# Tuning a minibinder against a SprT-like protein

The target, a SprT-like family protein from Rubripirellula: MPTSDAEGKSEPTGGAAFSAKVQQLLLALLDDQLLYGRVRDVLTQLPAEVIEDFSEDPRFSITKLQQNASGKQTLWMALPSHDGKGSRCVVLKARLASCDLKFSRYIIAHELAHAYLRNGVWREHTDIEDAADALAAHWGFEKPDRLQVRSIFPS

The starting binder, 63 residues long: SETLYERFARLSHRLGVEGSDDPDEIDEAIGIAEILLENAERLTPGMVYDVQRAKYMFEEMRQ

Computed backbone of the complex, before any changes:
């Protein structure tokens, strides 16, 4: 018999609750299995505190970029709100499912970092893009080499 | 009445969620964002963050 030894229930700490929260955050991605898996892999490396923050905030969501009536993609990552607290939406291009895996994970983590920093404490940076990169790197998702980033981002 | 920030938030939601192919509306949003950021001391840090991110989005749409 191979091992297992898990007891009859999962750990009583945040393991099962953490996994359930991650799955709930992924509901809008169920129709894109590759993107789902990449976003899940990033979310599972974030601190439990971050997953808690996203799960408890009704303004947080993860969605795919939609085409508008002109055929252009709409990008809304942190739309302002009247109360100044803003939207915490993470809007992901569908191409992240098929582009380079390391780059894709960096972009996903970078956008999640923006969603977290809206209430965060990364005030040592004056440029919010630098702050998001620093936080994503802290989570284990470093920005790739400049040349590859340029070739994927429209400037 | 509606403050300039509240006008920006309403315009941004329409353009960012519903979309637009009217460059004048996108340019209006960018212009309002620039005014807000020039007067950033009148905004909370979260408002400044949101205006910067929305401006980036509109500049991408303007291409």

The site combines a target loop running through L75, P80 and G84 with a helical surface bearing E111, H114, R118, I128 and E129. The binder meets it mainly with helices 1 and 3. All structures and binding effects here are computed estimates, and only experiments could confirm them.

Each round mutates the binder and compares it with the reference, the best design so far. Residues cited with numbers above 63 are the target's.

## The main contact faces

Binder Q52, in helix 3, rests against target I128. Is binding diminished by Q52→M?

No, it is predicted to be enhanced, and this variant becomes the reference. M52 touches both I128 and W122, and binder V48 now reaches W122 too. A flexible, nonpolar side chain probably suits this hydrophobic patch better than an amide.

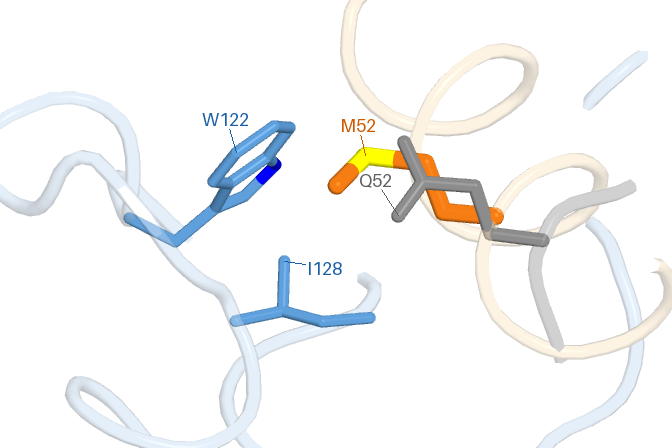
Q52→M beside target W122 and I128, with the old side chain gray, the new one orange and target residues blue. Throughout, dashed lines are the polar contacts of just the one model drawn; only those that persist from model to model count as bonds in the text.

In helix 1, Y5 touches target P80 and hydrogen-bonds to the S81 backbone, while G46 in helix 3 grazes R118. Would you keep Y5→R with G46→E?

Drop it; predicted binding suffers badly, and the model cannot place the binder reliably. Losing an aromatic ring against proline may matter, though either mutation could be responsible.

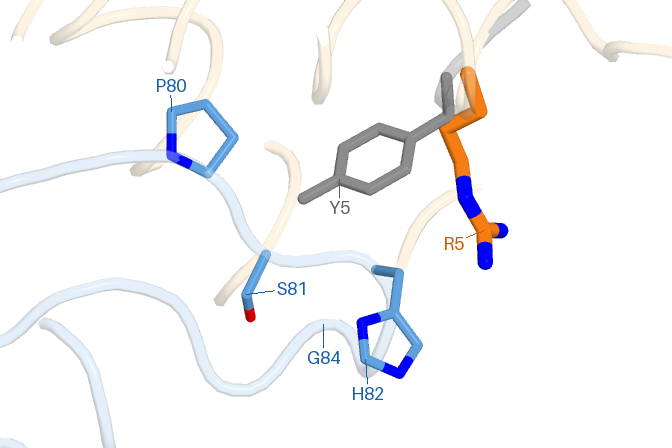
Y5→R overlaid on the reference pose, near target P80, S81, H82 and G84.

Y49 hydrogen-bonds to target H114 and also touches L117, R118, W122 and I128. Would I regret ordering Y49→I with G46→D and M52→D, whose old residues lie by R118 and the W122 patch, respectively?

Probably; computed binding gets worse, and the pose is uncertain. Isoleucine cannot make the hydrogen bond and D52 brings charge to a hydrophobic patch, both plausible costs.

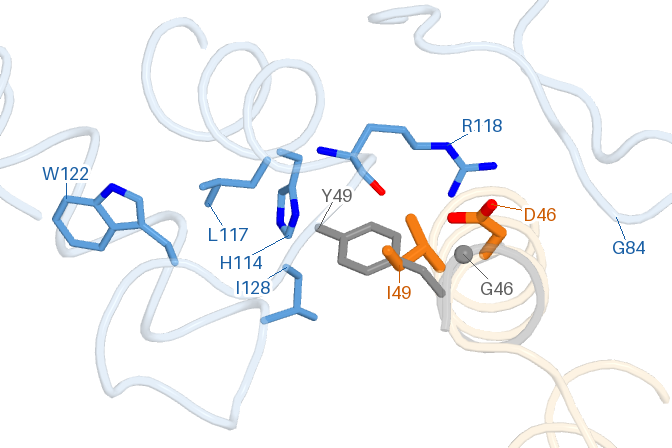
Y49→I and G46→D near target H114, R118, W122 and I128.

M57, further along helix 3, touches target L75. How does M57→A rate for affinity, combined with G46→D near R118 and Y49→Q at the H114 contact?

Strongly negative, by prediction, with no dependable pose. Glutamine can hydrogen-bond but lacks tyrosine's broad ring, and alanine shortens the reach toward L75. Their effects cannot be separated.

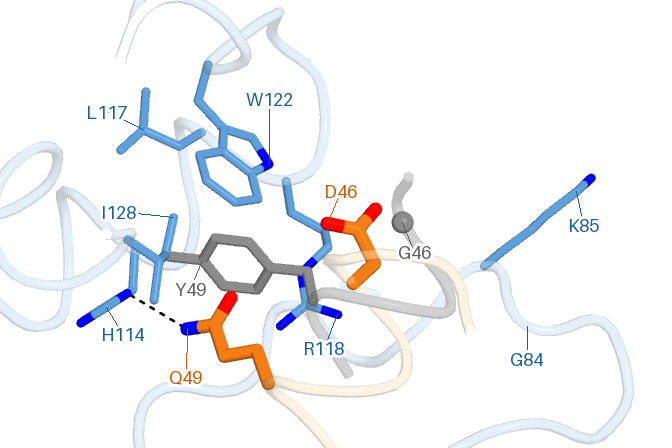
Y49→Q and G46→D near target K85, H114, R118 and W122.

## Helix 1 and the target loop

Y5 and A9 both lie against target P80, and M57 against L75. Do Y5→W, A9→V and M57→L together diminish binding?

No, modelled binding improves, and all three enter the reference. W5 preserves the P80 contact and S81 hydrogen bond, V9 spans P80, S81 and H82, and L57 meets M77, although binder A54 leaves P80. Fuller nonpolar coverage of the loop may explain the shared gain.

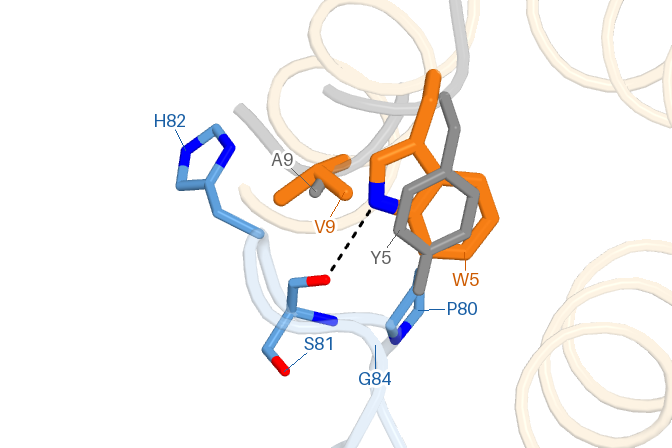
Y5→W and A9→V beside target P80, S81, H82 and G84.

H13, in helix 1, has no steady target contact. Would you keep H13→F or drop it?

Drop it here; predicted binding falls sharply. F13 only brushes target L79, and the binder shifts. Binder T44 and D50 gain hydrogen bonds to the loop backbone, but Y49 loses its H114 bond and its L117 and W122 contacts, which probably costs more.

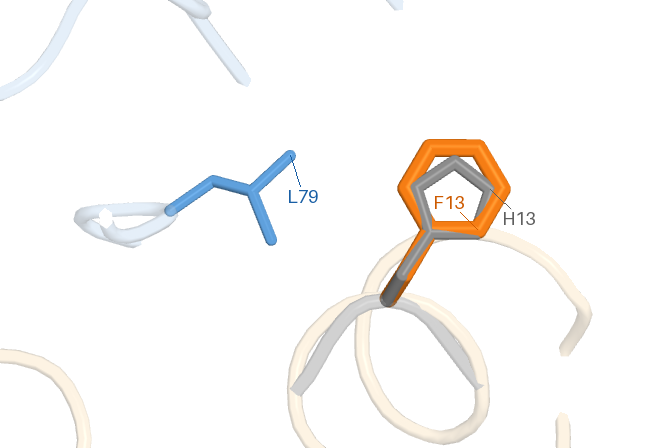
H13→F near target L79, with the old binder overlaid on the new pose.

## Around target H114 and R118

Binder loop residue E41 has no lasting contact, and G46 just reaches target R118. Would I regret E41→D with G46→L?

Probably; binding is predicted to weaken. D41 makes no steady contact either, while L46 meets K85 and W122 in a shifted pose. Y49 separates from L117, R118 and W122, a likely source of the loss.

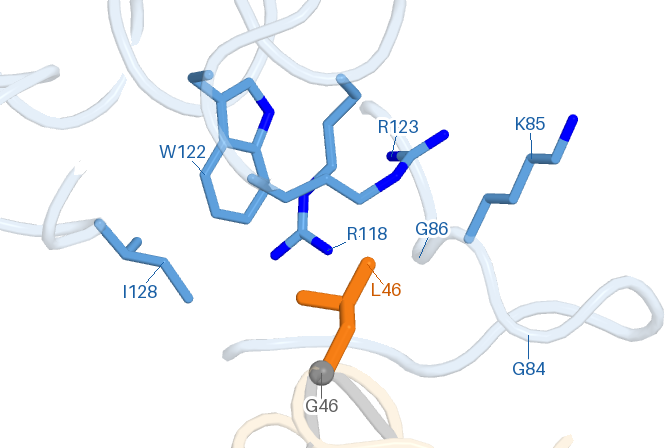
G46→L near target K85, R118 and W122, with the old binder overlaid on the new pose.

E18 in helix 1 skims target N68, V48 touches W122, and Y49 bonds to H114. Are E18→D, V48→L and Y49→F together positive, negative or null for affinity?

Heavily negative in the model, which finds no convincing pose. Phenylalanine retains the ring but lacks the hydroxyl, suggesting that the H114 bond matters, though the other mutations cloud that inference.

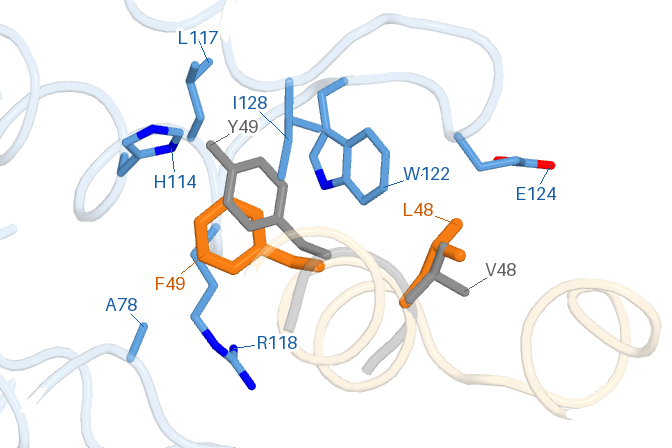
Y49→F and V48→L overlaid on the reference pose, near target H114, R118 and W122.

W5 and S12 contact target P80, while Y49 sits against H114 and its neighbors. Is binding diminished by W5→I, S12→W and Y49→H?

Yes, greatly, according to the prediction, and the binder's placement is unresolved. I5 cannot donate a side-chain hydrogen bond, W12 may crowd the loop, and H49 is shorter than tyrosine.

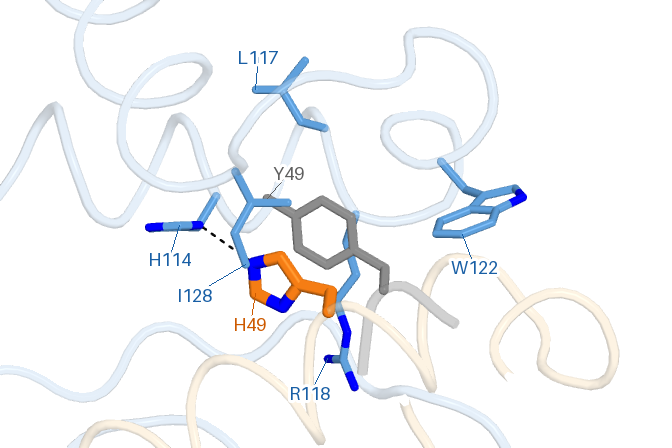
Y49→H beside target H114, L117, R118, W122 and I128.

G46 still only grazes target R118, and E59 in helix 3 has no steady partner. Would you keep G46→L paired with E59→K?

Keep it; predicted binding improves, making this the reference. L46 lies against R118 and N119, while K59 makes no steady contact. Leucine may cover arginine's nonpolar stem and stabilize the helix, but its opposite result alongside E41→D shows that context matters.

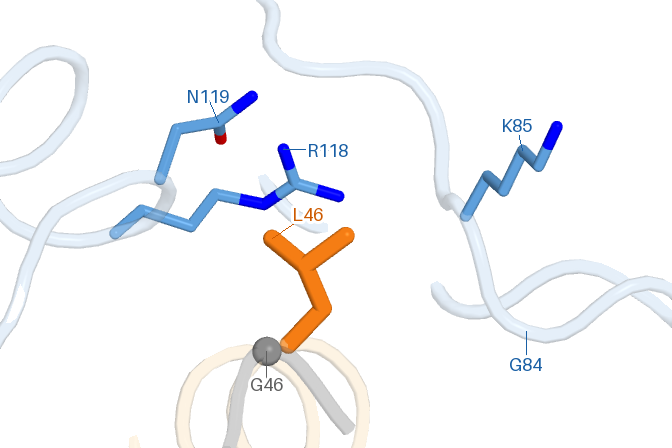
G46→L near target G84, K85, R118 and N119.

G19, in a binder loop, lightly touches target N68, K72 and Q73; L46 meets R118 and N119; and M61 in helix 3 meets L75. Would I regret G19→T, L46→V and M61→N?

Very likely; computed binding is much worse, with no trustworthy pose. Threonine may restrict the loop, valine has less reach than leucine, and asparagine is a polar partner for L75.

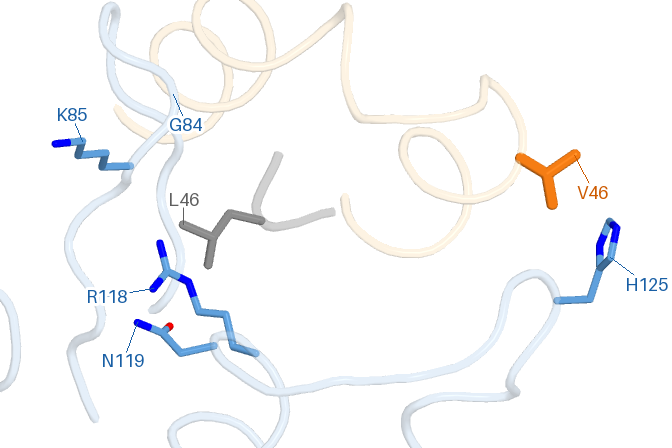
L46→V overlaid on the reference pose, near target K85, R118 and N119.

D50, in helix 3, forms a salt bridge with target R118. How does D50→E rate for affinity?

Strongly negative, the model suggests. E50 keeps the bridge and adds contacts with P80 and G86, and L46 reaches K85, but binder R53 loses I128. The extra methylene may disturb the fit despite preserving the charge.

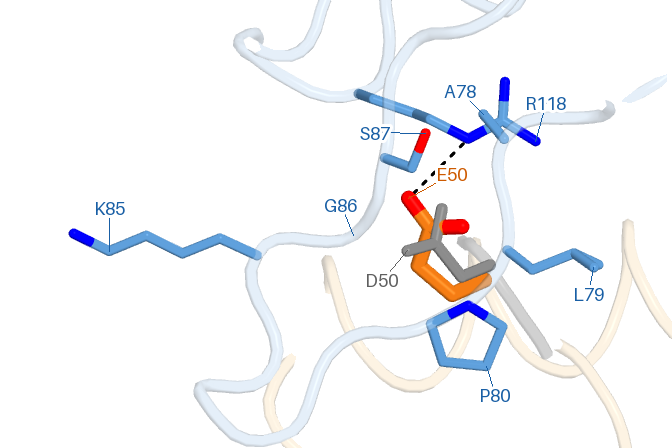
D50→E near target P80, G86 and R118.

## The edges of the interface

H13, E25 and K55, in helices 1, 2 and 3 respectively, all lack steady target contacts. Do H13→F, E25→D and K55→R diminish binding?

No, it is expected to improve, and all three join the reference. None of the new residues holds a target contact, so contacts do not explain the gain. H13→F alone was strongly unfavorable on an earlier reference, so it earns no individual credit.

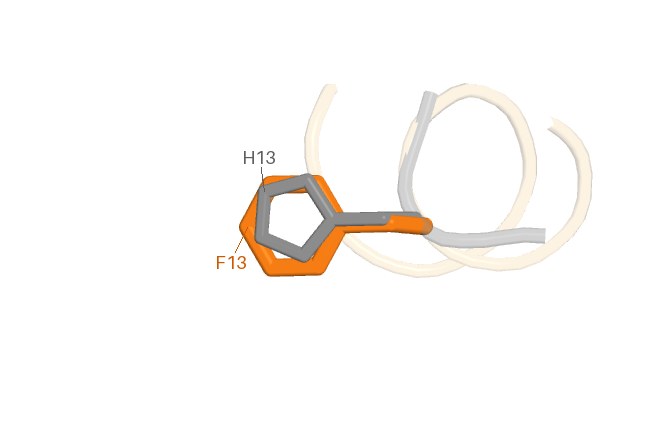
H13→F, with no target residue close enough to draw.

F8 in helix 1 touches target P80, L46 touches R118 and N119, and M47 touches G84. Would you keep F8→Y, L46→R and M47→I?

Drop them; predicted binding suffers severely, and no reliable pose emerges. R46 could be repelled by R118 and nearby K85, although the added hydroxyl at 8 or branching at 47 might also interfere.

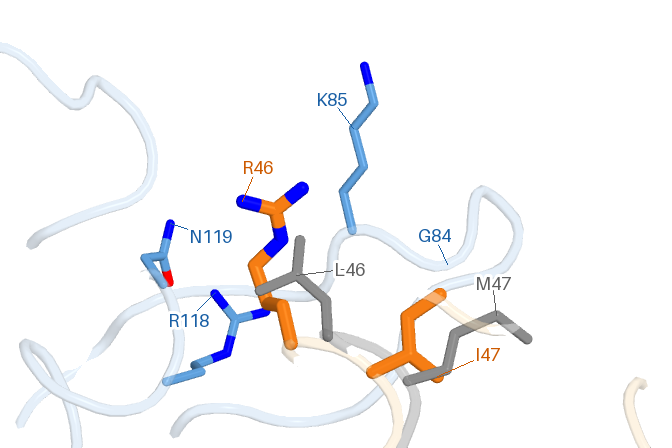
L46→R and M47→I overlaid on the reference pose, near target G84, K85, R118 and N119.

E18 brushes target N68, while Y56 and M61 in helix 3 touch E129 and L75, respectively. Would I regret E18→R, Y56→W and M61→L?

Very probably; modelled binding is far weaker. W56 meets F153 instead, and neither R18 nor L61 holds a contact. Binder G16 loses its backbone hydrogen bond to L75, and R53 its bond to H114, suggesting that the disruption spreads.

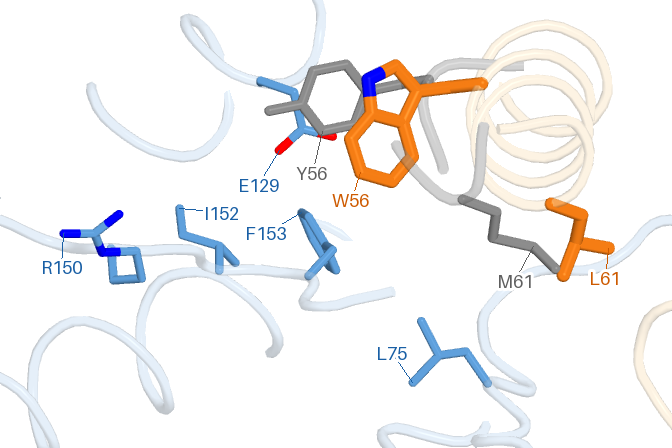
Y56→W and M61→L near target L75, E129 and F153.

V9 covers target P80, S81 and H82, and G19 skims N68 and K72 through T74. How do V9→Y and G19→E rate for affinity?

Very negative, as computed. Y9 trades P80 for L79, and E19 forms salt bridges with K93 and R95. However, the G16 bond to L75, binder D21's salt bridge to K72 and L46's contact with N119 all disappear. The new charge pairs apparently cannot repay those losses.

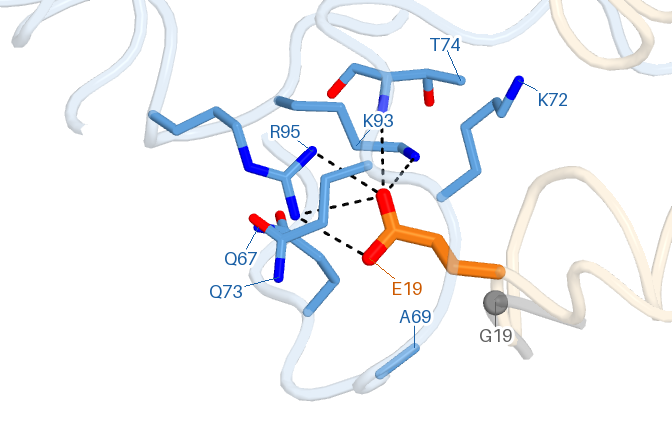
G19→E near target Q67, K72, K93 and R95, with the old binder overlaid on the new pose.

## Helix 3 against the target's helices

L46 rests against target R118 and N119. Is binding diminished by L46→F?

Yes, sharply, in the prediction. F46 meets K85 and R118 as the binder shifts. New hydrogen bonds form elsewhere, but the links from G16 to L75, D21 to K72 and V48 to W122 break. The ring may be too bulky for the original seating.

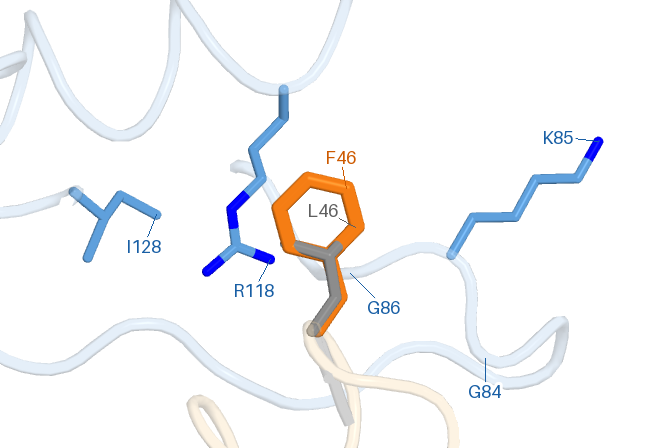
L46→F near target K85 and R118, with the old binder overlaid on the new pose.

R53 forms salt bridges with target E111 and E129, hydrogen-bonds to H114 and touches I128. Would you keep R53→M?

Drop it; predicted binding deteriorates greatly, and the model settles on no pose. Methionine offers length without the charge or hydrogen-bond donors that this acidic spot appears to need.

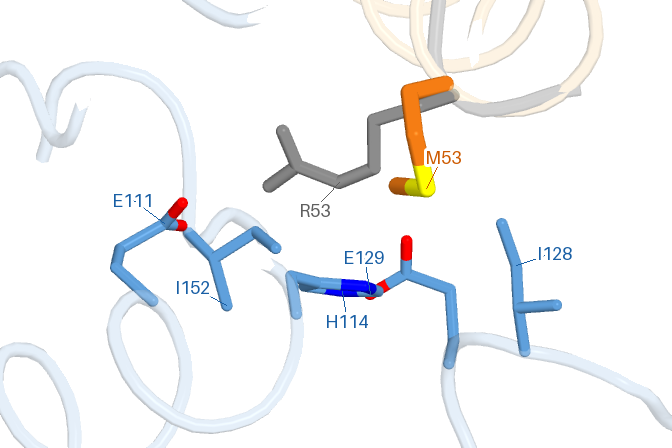
R53→M overlaid on the reference pose, near target E111, H114, I128 and E129.

## The whole interface

The best design carries Y5→W, A9→V, H13→F, E25→D, G46→L, Q52→M, K55→R, M57→L and E59→K. It is predicted to bind far better than the start, with a confidently modelled interface.

Its sequence: SETLWERFVRLSFRLGVEGSDDPDDIDEAIGIAEILLENAERLTPLMVYDVMRARYLFKEMRQ

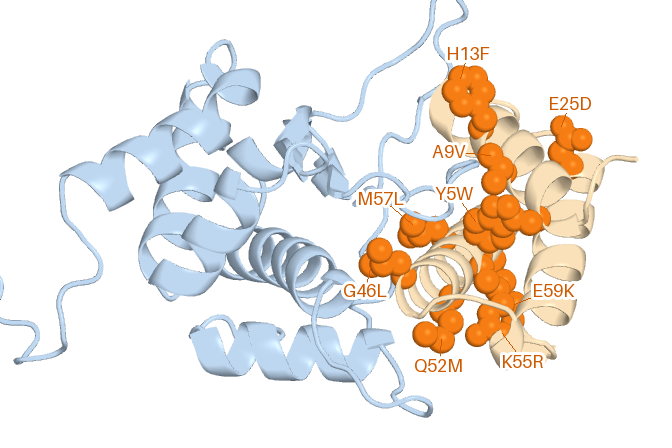
The final complex, with the target pale blue, the binder pale orange and side chains that differ from the start as orange spheres.

What does this target want from a binder?

The predictions favor a polar core on helix 3: arginine at 53 for target E111 and E129, aspartate at 50 for R118, and tyrosine at 49 for H114. Single mutations support the first two, while Y49 is only ever replaced alongside other residues.

Around that core, they favor nonpolar side chains of moderate size: methionine at 52 for W122 and I128, leucine at 46 for R118 and N119, and L57 and M61 for M77 and L75. On helix 1, W5, F8, V9 and S12 cover P80, while G16 bonds to the L75 backbone and nearby D21 pairs with K72.

The predictions argue against removing the charge at 53, lengthening the acid at 50 or putting phenylalanine at 46. They also caution against new contacts that come at the cost of Y49's fit or the hold on L75.